# Designing a nanobody against UPF0250 protein D6694_13415

The target is UPF0250 protein D6694_13415 from Gammaproteobacteria, or possibly one domain of it.

Target sequence: MTSEELLQFPCDFPLRIMGVACPELLDDVMSTIQKHAPGDYQPQVHASAKGNYHAIRVTIRATSREQLDALYHELVSLKHVKVVL

Starting nanobody, numbered sequentially along the chain: QVQLVESGGGLVQVGGSLRLSCVVSGSVSNVPSMGWYRQAPGKRREMVADIYLFGTIKYAGSVKGRFTISRDNAKKTSYLQMNNVKPEDTGVYYCRLLTREEYWGQGTQVTVSS

Predicted structure:
Amino acid sequence: MTSEELLQFPCDFPLRIMGVACPELLDDVMSTIQKHAPGDYQPQVHASAKGNYHAIRVTIRATSREQLDALYHELVSLKHVKVVL
Amino acid sequence: QVQLVESGGGLVQVGGSLRLSCVVSGSVSNVPSMGWYRQAPGKRREMVADIYLFGTIKYAGSVKGRFTISRDNAKKTSYLQMNNVKPEDTGVYYCRLLTREEYWGQGTQVTVSS
């Protein structure tokens, strides 16, 4: 795997999450991130041009491939999340 | 539309090898989990192997050491290398893609003959 072969842990890993614009989105995303990567975060939230979607940007401290895979798996399963980059 | 196309199934002798492939087509941005499941007649569908985006792999105990899963993220493809096959490996093998939604292929028959 090309991108995963370049990862050296621990590292700062930027996450971008897009989802339905609703009050629960940020809370669900950050709760999931805290479960896998506890820390103090200041996520950046941006609305789409029509306001139907929010983009969340947050950088986490990634410590292993297993942590990242577990986090990604849970994020994509969240009710309001559409894309995790 | 997301479509999964399995290939590589067929007849194989006990102790032989077979390689299954699953190609994902359609509009999907990322795929956290790709996997292979199988179903023998009269039994429930069971997990065989899962591979995750960053390379975490899980196997069913019954295939560990004999089967190898891999993925090529650029080609949106997963592979299942089946070695030292046994009669109990007979069944329909399904490719599984887990994103926000769960997608399944139509399945490919693997038959292990003595």

Every structure and binding effect described here is a computer prediction, not a measurement.

## The CDR1 and CDR3 loops

What does L98Y, in the binder's CDR3, do to the starting design?

Result: The variant ranks about the same. Leu98 only grazes the target's His73, whereas the larger tyrosine packs against it. The binder's Arg100 also ends up near the target's Lys82, and these like charges may offset any gain. The starting design remains the reference, the best design so far.

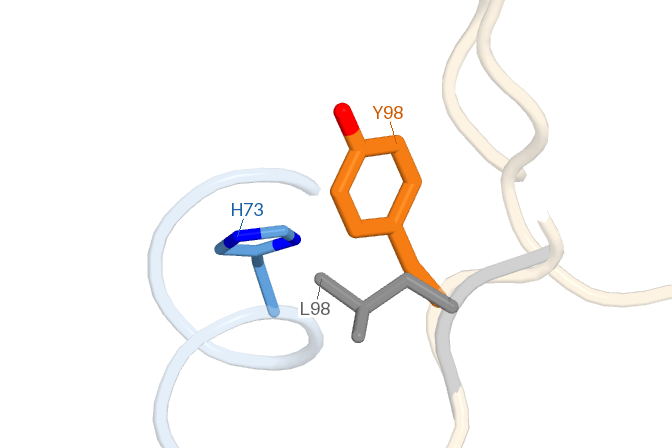
L98Y beside His73, with the old side chain in gray, the new one in orange and target residues in blue. Here and below, any dashes link polar atoms that lie close in one sampled model; the text follows the consensus of the predictions, so the two can differ.

Does S33G, in CDR1, make a difference?

Result: The ranking is essentially unchanged. Neither serine nor glycine keeps steady contact with the target, so the lost hydroxyl probably contributes little. The binder's Arg100 gains packing against the target's Ser77, with no evident benefit. Ser33 stays.

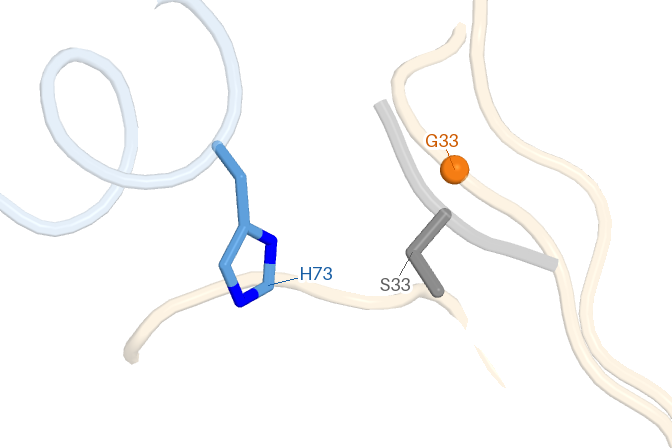
S33G, shown with the target's His73.

How does R100L, in CDR3, fare?

Result: By the model, this variant is far less likely to bind. Arg100 lies against the target's Lys79 and hydrogen-bonds to its backbone. Leucine's side chain cannot donate such a bond, which may be why the model no longer finds a reliable placement for the binder. Arg100 is retained.

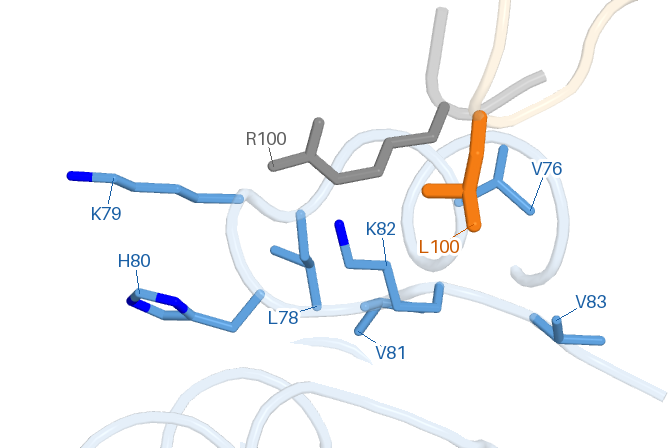
R100L with the target's Val76 and the stretch from Leu78 to Val83.

## CDR2 and position 100

What happens when Y52A and L53I enter CDR2 together?

Result: The pair ranks better and becomes the reference. Tyr52 rests on the target's Asp69 and His73, while alanine touches only Asp69. Ile53, like the leucine it replaces, packs against the target's Tyr72 and bonds to Asp69 through its backbone.

Elsewhere in the binder, Pro32 now meets Tyr72 and His73, and Asn30 hydrogen-bonds to Tyr72, although Phe54 loses the target's Leu7. Removing a bulky ring may let CDR1 settle onto the target helix, but neither mutation can be credited alone.

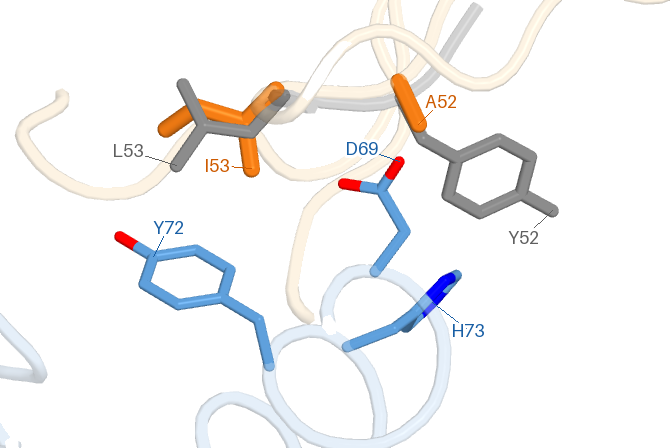
Y52A and L53I with the target's Asp69, Tyr72 and His73.

What is the effect of R100S in CDR3?

Result: It ranks far worse. In the current reference, Arg100 hydrogen-bonds to the backbone of the target's Val76, Leu78 and Val81, where a helix gives way to a loop. Serine has a hydroxyl but is probably too short to reach these carbonyls, and the predicted complex becomes uncertain. The mutation is dropped.

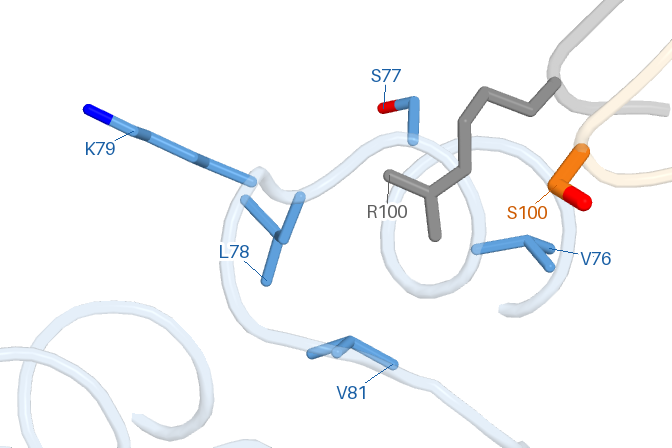
R100S beside the target's Val76, Leu78 and Val81.

Where does A52L, in CDR2, leave the design?

Result: The model makes it much less likely to bind. Ala52 sits against the target's Asp69, and with leucine no dependable binding mode emerges. A branched side chain may crowd that aspartate. Size alone is not the explanation, since the starting design accommodates a flat tyrosine ring here. Ala52 stays.

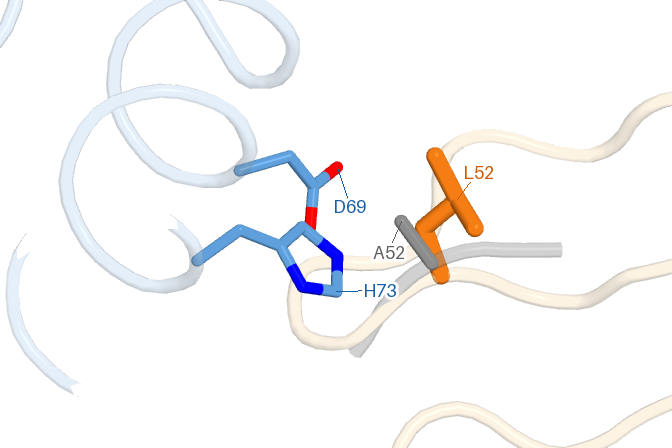
A52L with the target's Asp69 and His73.

How do T56S in CDR2 and R100G in CDR3 perform together?

Result: The variant ranks far below the reference. Thr56 packs against the target's Glu66 and Asp69, and hydrogen-bonds to Asp69 and the Arg65 backbone. Serine keeps the hydroxyl but lacks the methyl, while glycine removes the entire side chain that links position 100 to the target backbone.

The model cannot place this binder with confidence. Given the earlier mutations of Arg100, its loss could be enough, so the effect of Ser56 remains unknown. Neither mutation is kept.

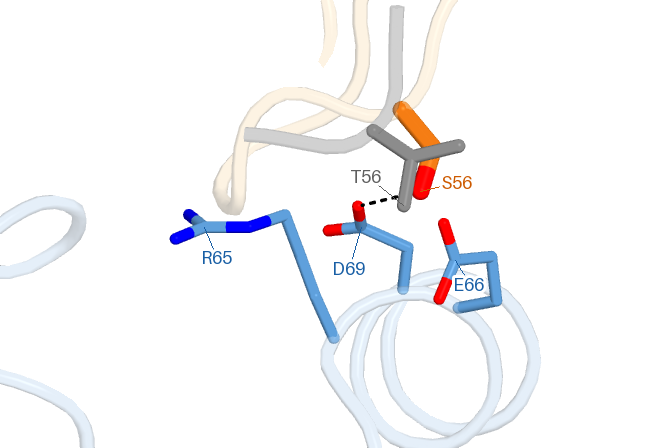
T56S with the target's Arg65, Glu66 and Asp69.

What follows from F54Y in CDR2?

Result: Predicted binding becomes far less likely. Phe54 nestles among the target's Glu4, Phe13, Leu68, Asp69 and Tyr72, while its backbone bonds to Arg65 and Asp69. Tyrosine adds only a hydroxyl, yet no convincing complex is predicted. The pocket probably lacks room or a bonding partner for a polar tip, and Phe54 remains.

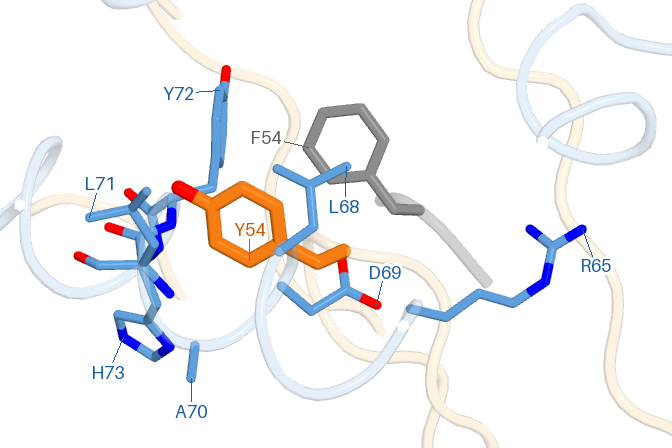
F54Y laid onto the reference's pose, with target residues including Leu68, Asp69 and Tyr72.

## The target surface around Tyr72 and His73

How does the design respond to P32Q in CDR1?

Result: It ranks level with the reference. Pro32 lies across the target's Tyr72, His73 and Val76, whereas glutamine touches only His73 and hydrogen-bonds to it. The binder also loses the bond from Asn30 to Tyr72 and the packing of Leu98 on His73. The new bond and these losses may roughly cancel, and Pro32 stays for now.

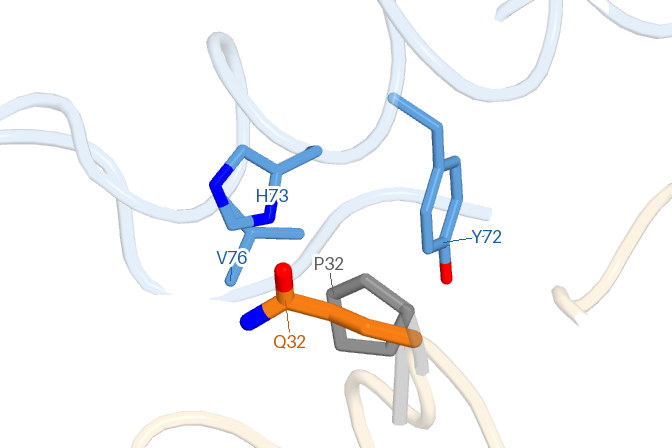
P32Q with the target's Tyr72, His73 and Val76.

What do L98G and R100K do as a pair in CDR3?

Result: By the model, the variant is about as likely to bind as the reference. Gly98 gives up most of leucine's contact with the target's His73. Lys100 keeps arginine's bonds to the Leu78 and Val81 backbone, loses the one to Val76, and packs against Val76 and Ser77. The binder's Asn30 and Phe54 gain contact with the target's Val83 and Leu7, respectively.

Lysine is also long, positive and able to donate hydrogen bonds, so it plausibly stands in for arginine, though it is not tested alone. The reference is unchanged.

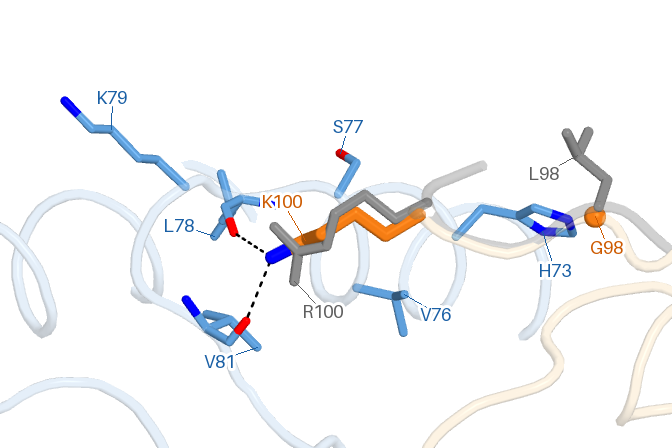
L98G and R100K with target residues including His73, Val76, Leu78 and Val81.

How does F54R, in CDR2, compare?

Result: It ranks much worse. The phenyl ring that packs against the target's Phe13, Leu68 and Tyr72 gives way to a flexible, charged chain, and the model settles on no trustworthy arrangement. Although the acidic Glu4 and Asp69 border the pocket, its oily interior probably suits a charge poorly. Phe54 is kept.

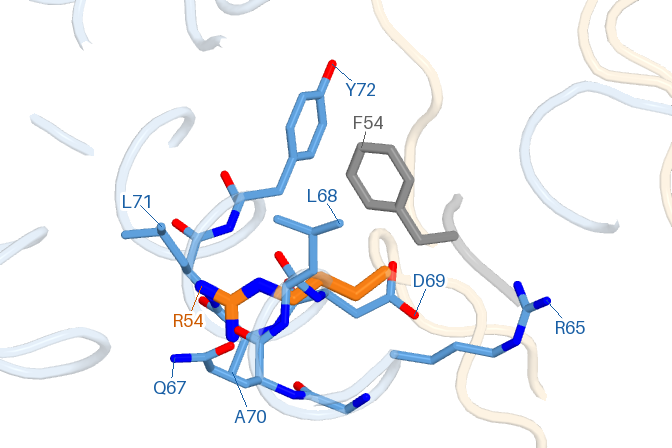
F54R superposed on the reference's pose, with target residues including Arg65, Leu68, Asp69 and Tyr72.

What does I53R, in the same loop, bring?

Result: This variant is more likely to bind, by the model, and takes over as the reference. Arginine preserves isoleucine's packing against the target's Tyr72 and its backbone bond to Asp69, then adds a salt bridge to Glu4. Its hydrocarbon stem can cover the ring while its charged tip reaches the acid. That gain appears to outweigh losing the bond between the binder's Asn30 and Tyr72.

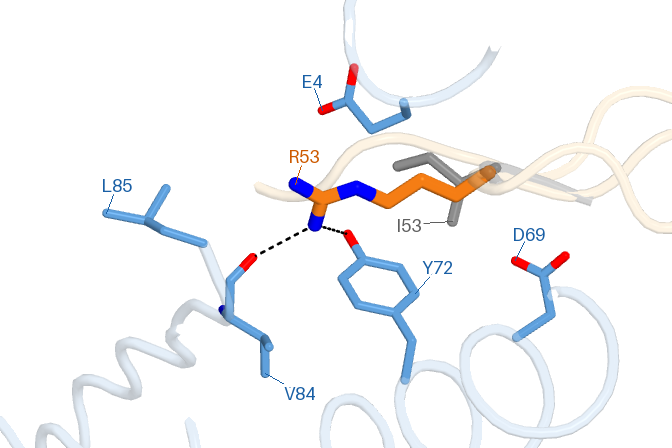
I53R with target residues including Glu4, Asp69 and Tyr72.

## The Phe54 pocket and CDR3

What comes of F54L in CDR2?

Result: The variant falls far down the ranking. Leucine is hydrophobic, but it is smaller than phenylalanine and lacks the flat face that lies against the target's Phe13, Leu68 and Tyr72. The binder's position becomes uncertain, suggesting that the pocket selects for shape as well as hydrophobicity. The reference keeps Phe54.

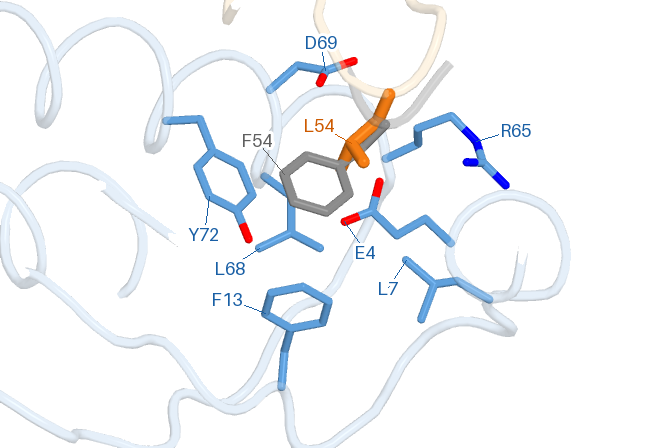
F54L among target residues including Phe13, Leu68 and Tyr72.

And if F54L is combined with L98I in CDR3?

Result: This pair also ranks far worse. Leu98 only brushes the target's His73 in the reference, so changing its branching has little contact to improve on. The ring at position 54 is again missing, and again no reliable complex appears. F54L alone is enough for such an outcome, which leaves Ile98 unjudged. Both mutations are discarded.

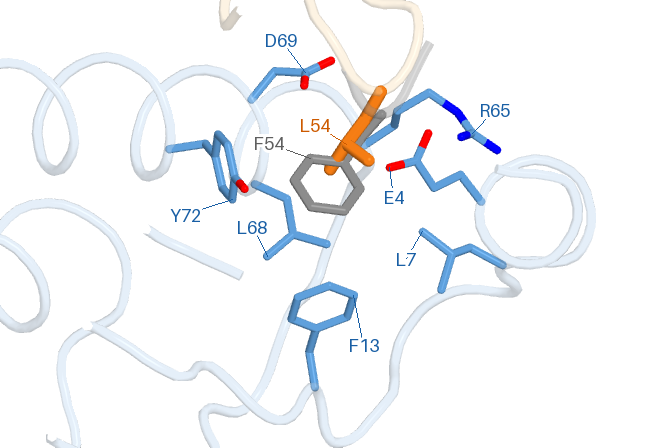
F54L from the paired variant, with target residues including Phe13, Leu68 and Tyr72.

## CDR1 and CDR2 along the Asp69 helix

What does P32V change in CDR1?

Result: It ranks better and becomes the new reference. In the design carrying Arg53, Pro32 no longer holds steady contact with the target. Valine packs against the target's His73 and Val76, roughly one helical turn apart. Its compact, branched side chain seems well suited to this shallow, partly nonpolar patch.

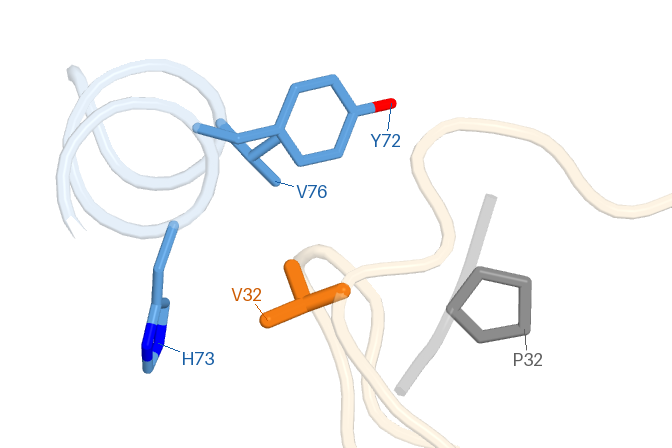
P32V with the target's Tyr72, His73 and Val76.

How does the design fare with R53L in CDR2 and R100L in CDR3?

Result: The model rates it far less likely to bind. Leu53 still packs against the target's Tyr72 and bonds to Asp69 through its backbone, but the Glu4 salt bridge is gone. Leu100 still touches the target's Val76 but loses arginine's bonds to the Val76 and Val81 backbone. The binder's Val32 also slips off Val76.

Much of the packing survives, which points to the polar contacts as the costly loss, though the two mutations' shares cannot be separated. Both arginines stay.

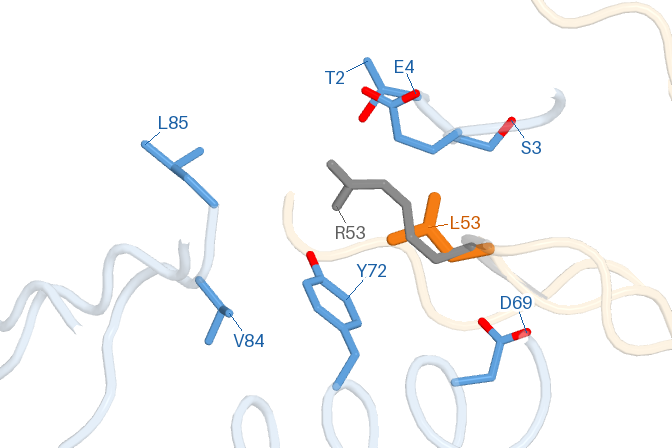
R53L with target residues including Glu4, Asp69 and Tyr72.

What about V32H in CDR1 together with G55S in CDR2?

Result: The combination ranks far worse. His32 keeps valine's contact with the target's His73 but not with Val76. Gly55 bonds to the target's Asp69 through its backbone, whereas serine loses that bond and only skims Glu5, Arg65 and Asp69. Glycine permits backbone angles that other residues resist, so serine may distort the turn. Either mutation could be responsible, and neither is carried forward.

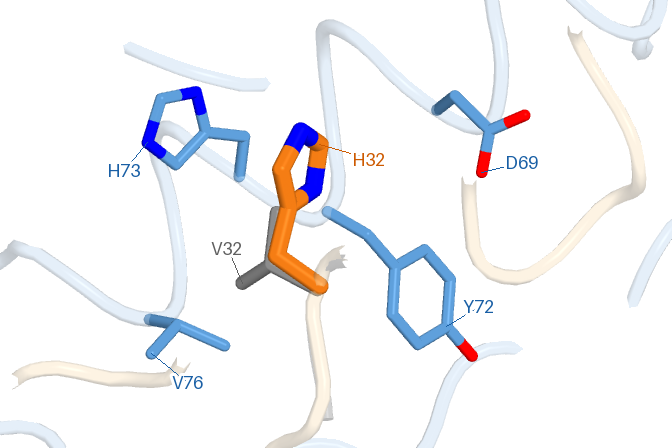
V32H with the target's Asp69, Tyr72, His73 and Val76.

What is the outcome of T56K in CDR2?

Result: It ranks worse than the reference. Lysine retains threonine's packing against the target's Glu66 and Asp69, along with the backbone bond to Asp69. It loses the side-chain bonds to Asp69 and to the backbone of Arg65 and Glu66, and forms no salt bridge in return. A short, well-placed hydroxyl seems more useful here than a mobile charge, so Thr56 stays.

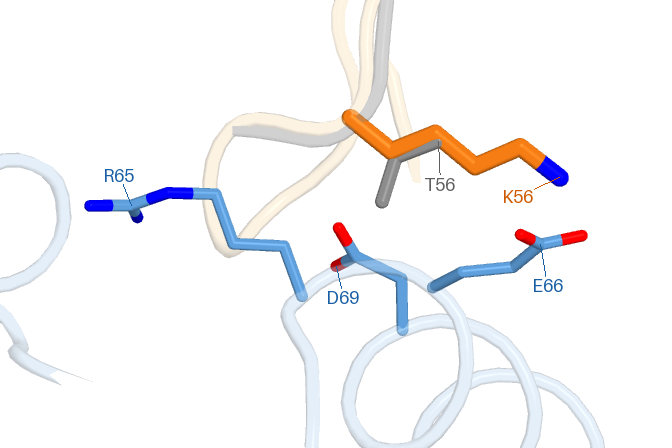
T56K with the target's Arg65, Glu66 and Asp69.

## The whole interface

The best design is the P32V variant, which differs from the start by P32V, Y52A and L53R. It ranks far better than the starting nanobody, and its interface is predicted with confidence.

Final sequence: QVQLVESGGGLVQVGGSLRLSCVVSGSVSNVVSMGWYRQAPGKRREMVADIARFGTIKYAGSVKGRFTISRDNAKKTSYLQMNNVKPEDTGVYYCRLLTREEYWGQGTQVTVSS

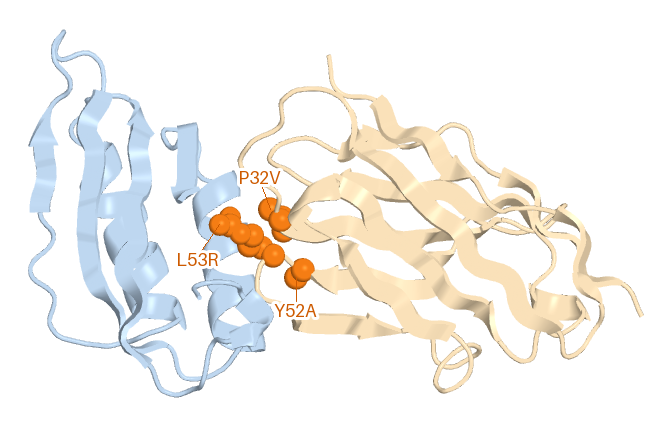
The final complex, with the target in pale blue, the binder in pale orange and side chains that differ from the start as orange spheres.

The predictions favor a binder whose CDR2 grips the target's Asp69, with the backbone of binder residues 53 to 56 bonding to it. Phenylalanine at 54 fills the neighboring pocket formed by the target's Phe13, Leu68 and Tyr72. Around that anchor, the model prefers arginine at 53 to reach the target's Glu4 and threonine at 56 for its hydroxyl. Alanine at 52 and glycine at 55 are also favored, with less certain evidence for each individually.

Farther along the helix, the predictions favor valine at binder position 32, against the target's His73 and Val76. Position 100 calls for a long, positive hydrogen-bond donor, arginine or possibly lysine, facing the target backbone from Val76 to Val81. In the final complex, the binder's Asn30 also bonds to the backbone of the target's Lys82 and Val84, though it is never mutated. Positions 33 and 98 appear tolerant.

The changes to avoid, by the model, are tyrosine, arginine or leucine at 54, leucine at 52, lysine at 56, histidine at 32 paired with serine at 55, and short or nonpolar side chains at 100.